A surface that mixes arginines with aliphatic side chains poses two chemical problems at once. Burying its hydrophobic groups takes a close fit, while covering its charges and exposed backbone means replacing the hydrogen bonds they made with water. The surface here belonged to the small ribosomal subunit protein eS17 from Nitrososphaerota, and the binder was a 123-residue nanobody.

Target sequence: MDRIRRISQTLLQRYPDRFTTDFEKNKEVLSELTIISSKTLRNHIAGYITKTLKTGSEEKEVIEAEAQAVQ

Starting nanobody: QVQLQESGGGLVQAGGSLRLSCTASGRTSSIFAMGWFRQAPGKEREFVATVFLTDGSTDYADSVKGRFTISRDNAKNTVYLQMNSLKPEDTAVYYCAAEDLLRLNFDDDGYYWGQGTQVTVSS

All structures were predictions, and every judgment about binding was computed from them rather than measured. Residues are numbered sequentially along each chain, without an antibody numbering scheme. Target residues are labelled as such, and all others are the nanobody's.

In the starting model, CDR1 and CDR2 met the target helix running from Arg3 to Arg14. CDR3 reached both this helix and the target's Thr34 to Ser38 loop. Each variant was made from the best design so far and compared with it.

Phe32Tyr + Arg103Met lowered predicted affinity. Phe32 in CDR1 had rested against target Ile7 and Thr10, while Arg103 in CDR3 only grazed target Ile35. The variant could not be placed reliably on the target. A hydroxyl added at a largely nonpolar contact may have been costly, but the loss of the arginine could also have been responsible.

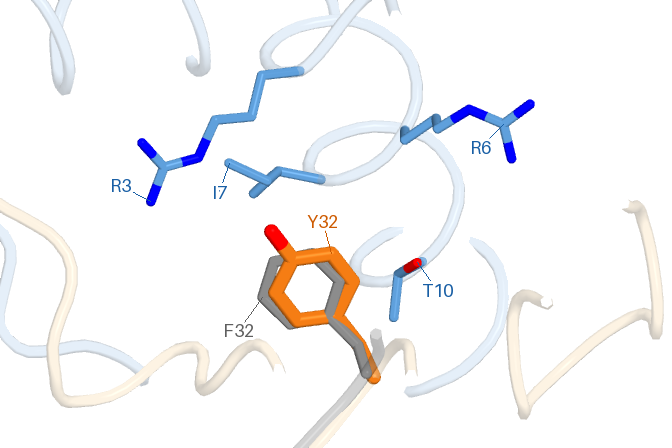
Phe32Tyr is shown near target Arg3, Arg6, Ile7 and Thr10, with the old side chain gray, the new one orange and target residues blue. Each close-up shows one of several predicted models, with close polar atoms joined by dashes; some don't hold up in repeat predictions, and the text doesn't count them.

With Ala33Leu, predicted affinity fell. This CDR1 alanine had made no consistent contact with the target, yet the leucine left the binding mode uncertain. Lost contacts cannot explain this, though the larger side chain may have crowded neighboring loops.

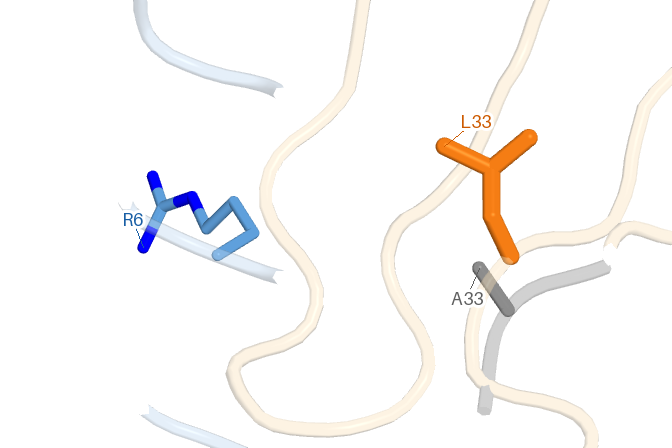
Ala33Leu is shown with target Arg6.

Leu102Asp reduced predicted affinity. The CDR3 leucine had lain against target Thr34 and Ile35, and no dependable complex emerged without it. Aspartate probably suited this spot poorly because it offers little nonpolar surface and its carboxylate is expensive to strip of water.

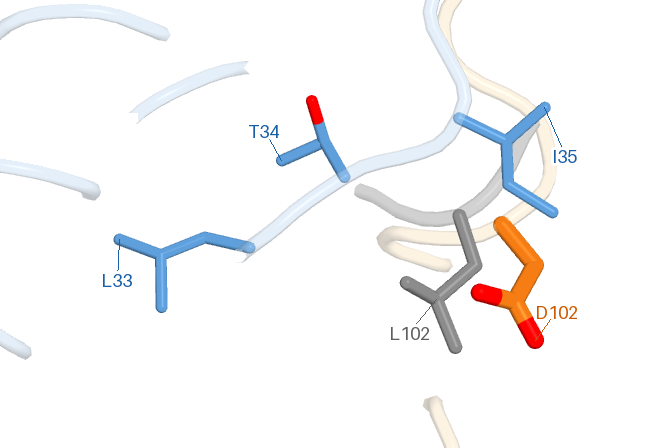
Leu102Asp is shown beside target Leu33, Thr34 and Ile35.

Phe52Ala left predicted affinity about the same. The CDR2 ring had leaned on target Arg6, whereas alanine made no lasting contact. Aromatic rings can pair well with arginine, but this pairing apparently contributed little. The starting design was kept.

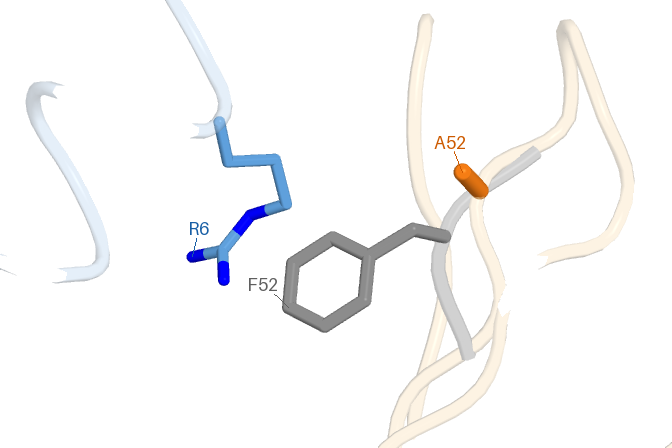
Phe52Ala is shown with target Arg6.

For Ser57Tyr + Tyr111Phe, predicted affinity dropped. Ser57 in CDR2 had no regular target partner, and Tyr111 in CDR3 had lain against target Arg3. The variant's position on the target was unresolved, so the cost of a bulky new ring could not be separated from that of a missing hydroxyl.

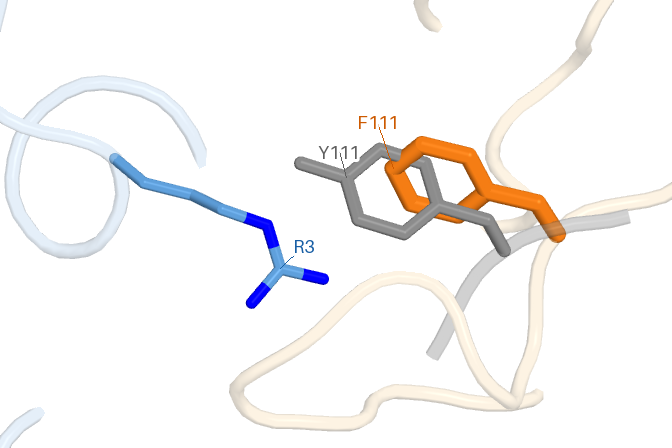
Tyr111Phe is shown with target Arg3.

Leu102Arg + Asp108Glu raised predicted affinity. Arg102 kept the contact with target Ile35, plausibly through its long aliphatic stem, but gave up target Thr34. Position 108, also in CDR3, had no steady contact in either form. Nearby, the Leu104 backbone gained a hydrogen bond to target Ser37, and Asn105 exchanged a simple contact with that serine for another hydrogen bond. These bonds may explain the gain, though neither mutation was tested alone. This became the best design so far.

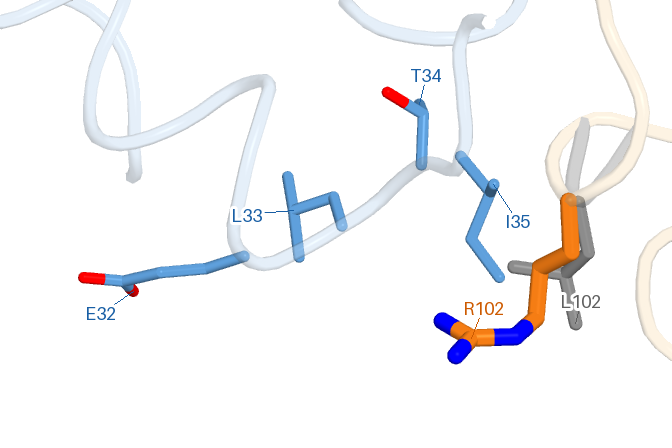
Leu102Arg is shown near target Glu32, Leu33, Thr34 and Ile35.

Ser29Ala + Phe32Gln + Asn105Asp + Phe106Thr sent predicted affinity sharply down. Ser29 and Asn105 had bonded through the backbone to target Arg14 and Arg3, respectively, and Asn105 also to target Ser37. Phe32 had covered target Ile7 and Thr10, and Phe106 target Ser38, Thr40 and Leu41. No credible arrangement was found for the variant. Losing both rings removed much nonpolar surface, but no single mutation could be blamed.

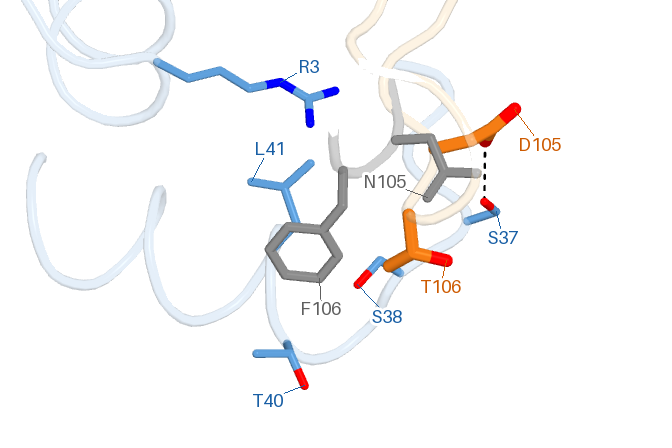
Asn105Asp and Phe106Thr are shown with target Arg3, Ser37, Ser38, Thr40 and Leu41.

After Asn105Ser, predicted affinity was essentially unchanged. Serine lost the hydrogen bond to target Ser37 but retained the backbone bond to target Arg3. The lost bond therefore seemed dispensable, which weakens it as an explanation for the earlier gain. Asn105 stayed.

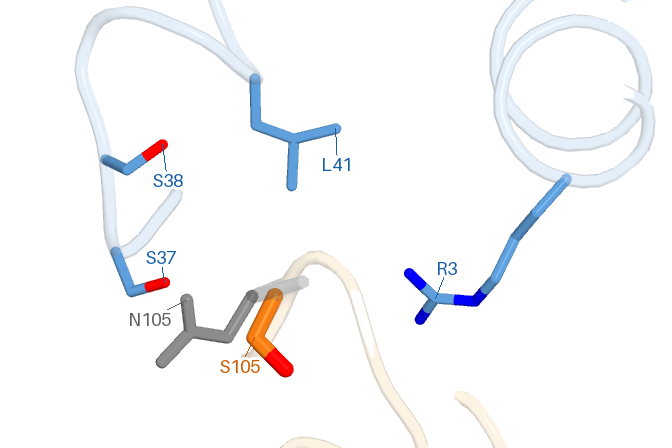
Asn105Ser is shown with target Arg3, Ser37, Ser38 and Leu41.

Ile31Asn + Ser57Tyr caused a large fall in predicted affinity. Ile31 in CDR1 had made a backbone hydrogen bond to target Arg14, and Ser57 by now bonded to target Arg6. The variant found no convincing orientation. Both variants carrying Tyr57 had fared badly, suggesting limited room there, although each included another mutation.

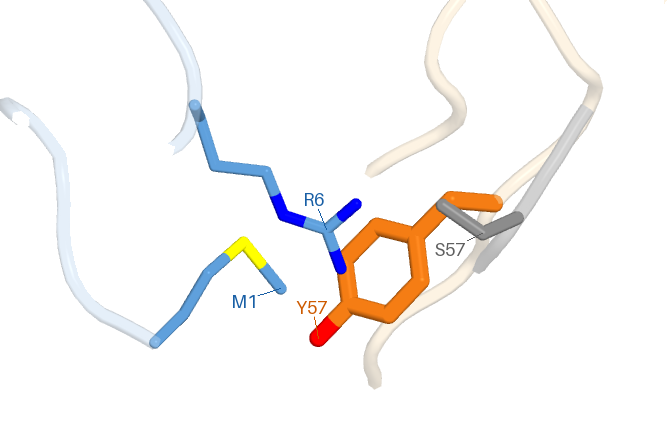
Ser57Tyr is shown near target Met1 and Arg6, with the variant laid onto the earlier design's pose.

With Thr54Asp, predicted affinity rose greatly. The CDR2 threonine had only brushed target Thr10, Gln13 and Arg14. Aspartate settled against that arginine and formed a salt bridge, while Leu101 lost its contact with the same residue. Since this was a single mutation, the credit was clear, and the likely reason was a carboxylate placed within reach of a positive charge. The variant became the best design so far.

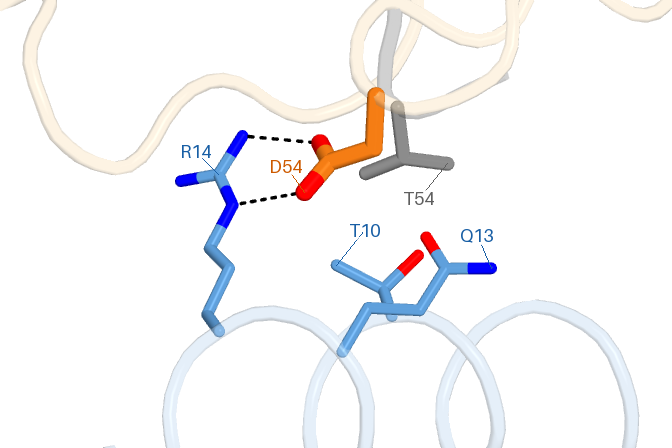
Thr54Asp is shown with target Thr10, Gln13 and Arg14.

Ile31Val + Phe52Asn + Arg102Leu + Phe106Glu increased predicted affinity. Val31 preserved the backbone bond to target Arg14, and the restored Leu102 again touched target Thr34 and Ile35. Asn52 traded the ring's contact with target Arg6 for a hydrogen bond to target Thr10. Glu106 let go of target Thr40 and Leu41 but stayed against target Ser38 and bonded to it.

Elsewhere, Asp55 gained a hydrogen bond to target Gln13, and Glu99 a salt bridge to target Arg6. The two recently acquired bonds to target Ser37 disappeared, leaving Asn105 simply resting against it. Better matching of polar groups may have helped, but this comparison could not apportion the gain. All four mutations were carried forward.

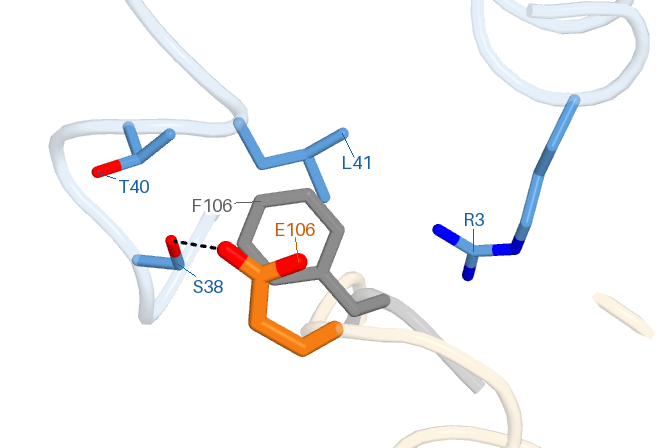
Phe106Glu is shown with target Arg3, Ser38, Thr40 and Leu41.

Predicted affinity fell steeply with Asp54Asn + Glu99Asp + Leu101Pro + Leu102Glu. Asp54 had formed a salt bridge with target Arg14, and Glu99 with target Arg3 and Arg6. Leu101 had contacted target Thr10 and Leu11 and paired backbone to backbone with target Ile35, whose side Leu102 also touched. The variant gave no trustworthy complex. Any of the mutations could have hurt: they removed one charge, shortened the reach of another, eliminated a backbone NH and put an acid at a nonpolar contact.

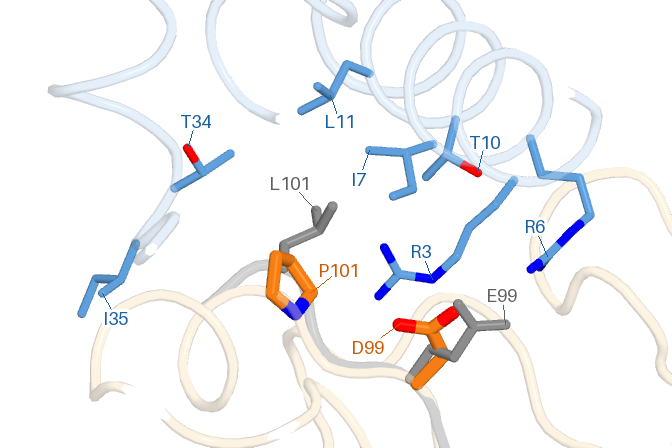
Leu101Pro and Glu99Asp are shown with target Arg3, Arg6, Ile7, Thr10, Leu11, Thr34 and Ile35, with the variant laid onto the earlier design's pose.

Glu99Asp + Tyr111Asp also brought a large drop in predicted affinity. Glu99 had bridged target Arg3 and Arg6, which Tyr111 now only skimmed. Despite the extra negative charge, the binding mode became uncertain. Aspartate may have been too short at 99, or the tyrosine may have supported the loop.

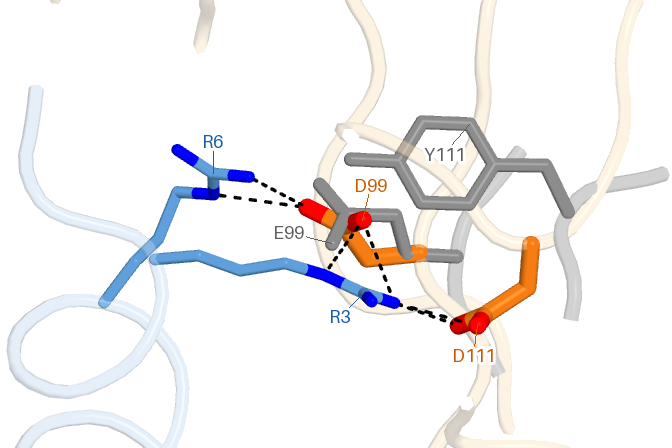
Glu99Asp and Tyr111Asp are shown with target Arg3 and Arg6.

Ser30Gly + Asn105Ser made no appreciable difference to predicted affinity. Position 30 in CDR1 stayed at the fringe of target Arg14. Ser105 kept the backbone bond to target Arg3 but no longer rested on target Ser37. Leu101 regained target Arg14 and the Leu104 backbone regained its bond to target Ser37, while Asp107 lost a backbone bond to target Arg3. These shifts seemingly balanced, and neither mutation was kept.

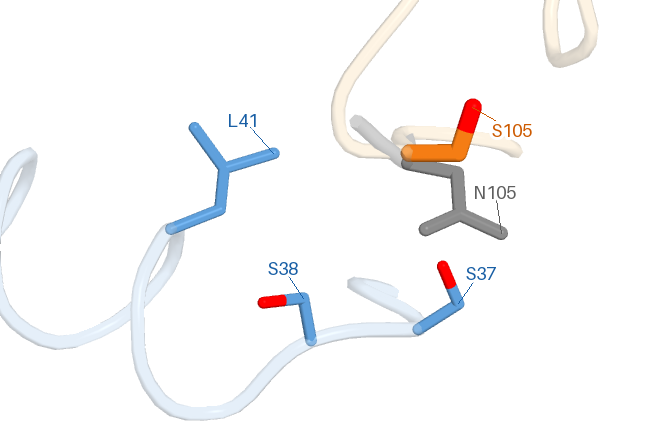
Asn105Ser is shown with target Ser37, Ser38 and Leu41.

Asn52Phe lowered predicted affinity greatly. The ring returned to target Arg6, and Ser57 bonded to that arginine, but the hydrogen bond to target Thr10 was gone. Asp55 also lost its bond to target Gln13, Glu99 its salt bridge to target Arg6, and Asp54 its close fit against target Arg14. This reversal isolated the value of Asn52 in this design. Since alanine had earlier matched phenylalanine, small size alone seems insufficient, and asparagine probably helped by bonding to the helix and positioning its neighbors.

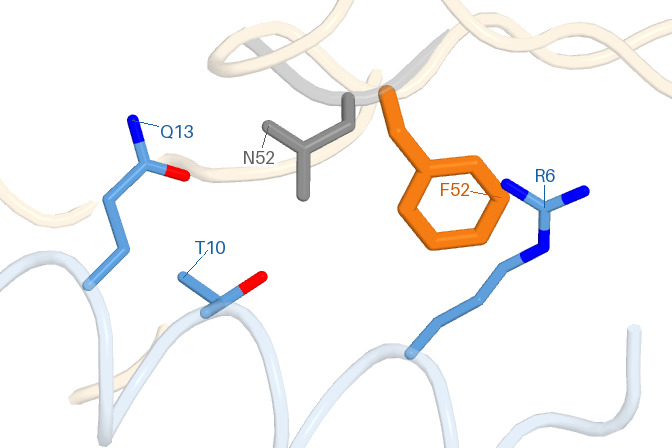
Asn52Phe is shown with target Arg6, Thr10 and Gln13.

With Phe32Thr + Leu101Gln, predicted affinity plunged. Together, Phe32 and Leu101 had covered target Ile7, Thr10 and Leu11, and the polar replacements yielded no well-defined complex. They probably shielded this hydrophobic face of the helix poorly, although their separate effects were unknown.

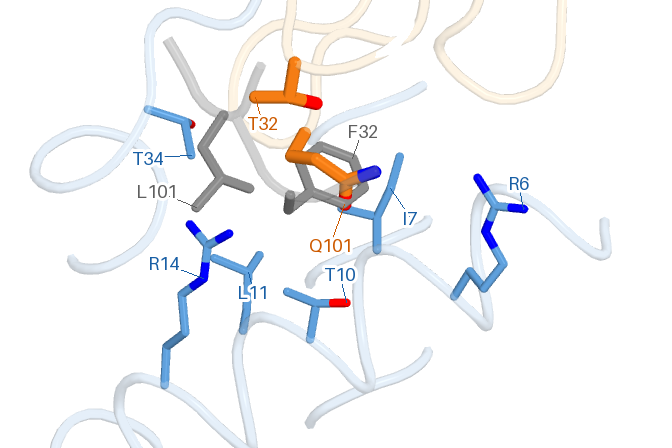
Leu101Gln and Phe32Thr are shown with target Arg6, Ile7, Thr10, Leu11, Arg14 and Thr34.

Leu101Asp + Leu102Met + Glu106Asp + Asp107Ser produced a steep decline in predicted affinity. The leucines had spanned the target's helix and loop, Glu106 had bonded to target Ser38, and the Asp107 backbone to target Arg3. The variant could not be positioned with any certainty. A carboxylate beside target Leu11 is a plausible cause, but only one of several.

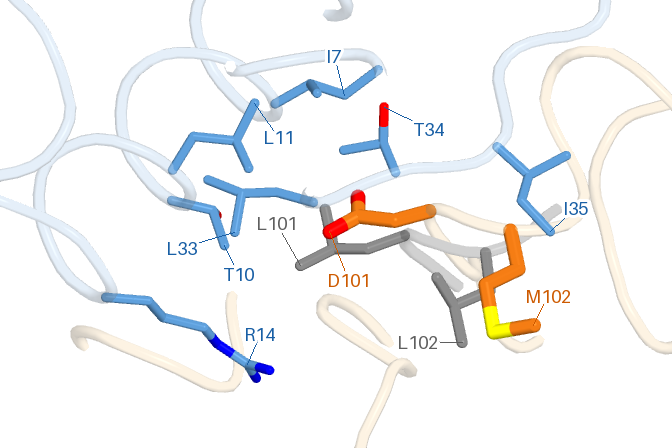
Leu101Asp and Leu102Met are shown with target Ile7, Thr10, Leu11, Arg14, Leu33, Thr34 and Ile35, with the variant laid onto the earlier design's pose.

For Glu99Tyr + Leu104Asp, predicted affinity fell far. Leu104 had nestled against target Ile7 and Ile36 while its backbone paired with target Ile35 and Ser37. No reliable model of the complex remained. Tyrosine could not supply Glu99's salt bridges, and aspartate would have put a charge between two isoleucines, so either mutation might have sufficed.

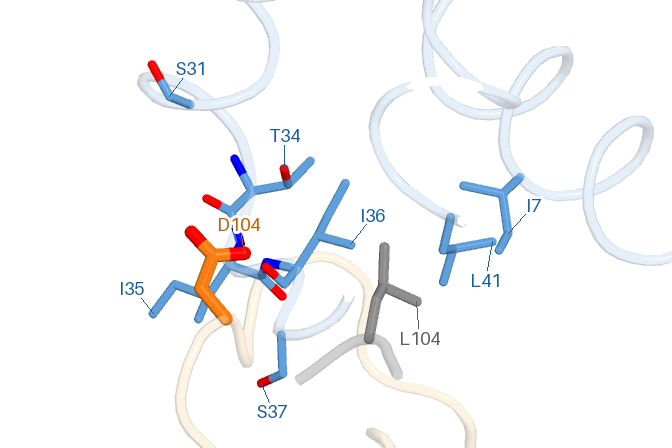
Leu104Asp is shown with target Ile7, Ser31, Thr34, Ile35, Ile36, Ser37 and Leu41, with the variant laid onto the earlier design's pose.

Leu101Ile + Leu102Ile cut predicted affinity sharply. Ile101 touched target Ile7 as well as Thr10 and Leu11, but the backbone bond to target Ile35 shifted to Ile102, which lost leucine's side-chain contacts. Phe32 picked up target Arg6 and Tyr111 bonded to target Arg3, while Asp54 fitted less closely against target Arg14. Hydrophobicity had hardly changed, so shape was the likelier cause: isoleucine branches next to the backbone and may have distorted the pairing of the two loops.

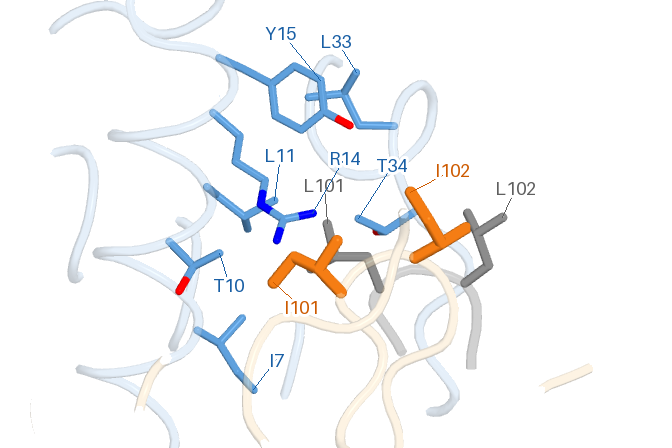
Leu101Ile and Leu102Ile are shown with target Ile7, Thr10, Leu11, Arg14, Tyr15, Leu33 and Thr34.

The best design overall carried Ile31Val + Phe52Asn + Thr54Asp + Phe106Glu + Asp108Glu, with position 102 back at leucine. Its predicted affinity was far above that of the starting nanobody, and its interface was modelled with confidence.

Final nanobody: QVQLQESGGGLVQAGGSLRLSCTASGRTSSVFAMGWFRQAPGKEREFVATVNLDDGSTDYADSVKGRFTISRDNAKNTVYLQMNSLKPEDTAVYYCAAEDLLRLNEDEDGYYWGQGTQVTVSS

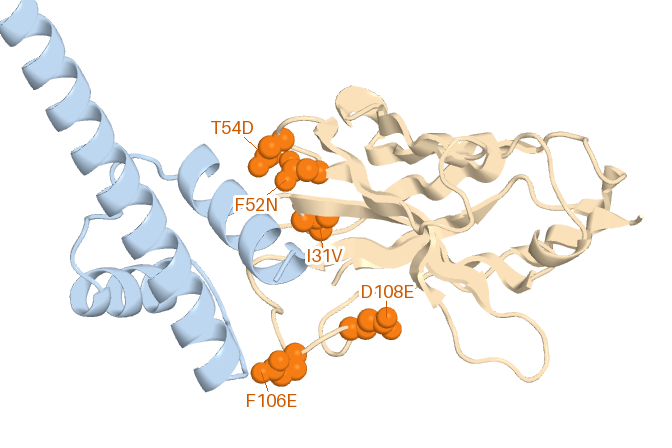
The whole final complex is shown with the target pale blue, the binder pale orange and side chains that differ from the start as orange spheres.

The predictions favor a hydrophobic center flanked by well-placed polar groups. Phe32, Leu101 and Leu104 covered target Ile7, Thr10, Leu11 and Ile36, while the CDR3 backbone paired with target Ile35 and Ser37. Around them, the models favor Asp54 for target Arg14, Asn52 for target Thr10, and the long acidic Glu99 for target Arg3 and Arg6. Evidence was cleanest at 52 and 54, since 32, 99, 101 and 104 were only changed in combinations. Leucine or arginine was accommodated at 102, asparagine or serine at 105, and phenylalanine or glutamate at 106.

The predictions argue against leucine at 33, aspartate at 102 and a return to phenylalanine at 52. More tentatively, they disfavor polar residues in the hydrophobic center, tyrosine at 57, a shorter acid at 99 and paired isoleucines at 101 and 102. On this arginine-rich site, negative charge appeared most useful where it could reach a specific partner without displacing a nonpolar contact at the center.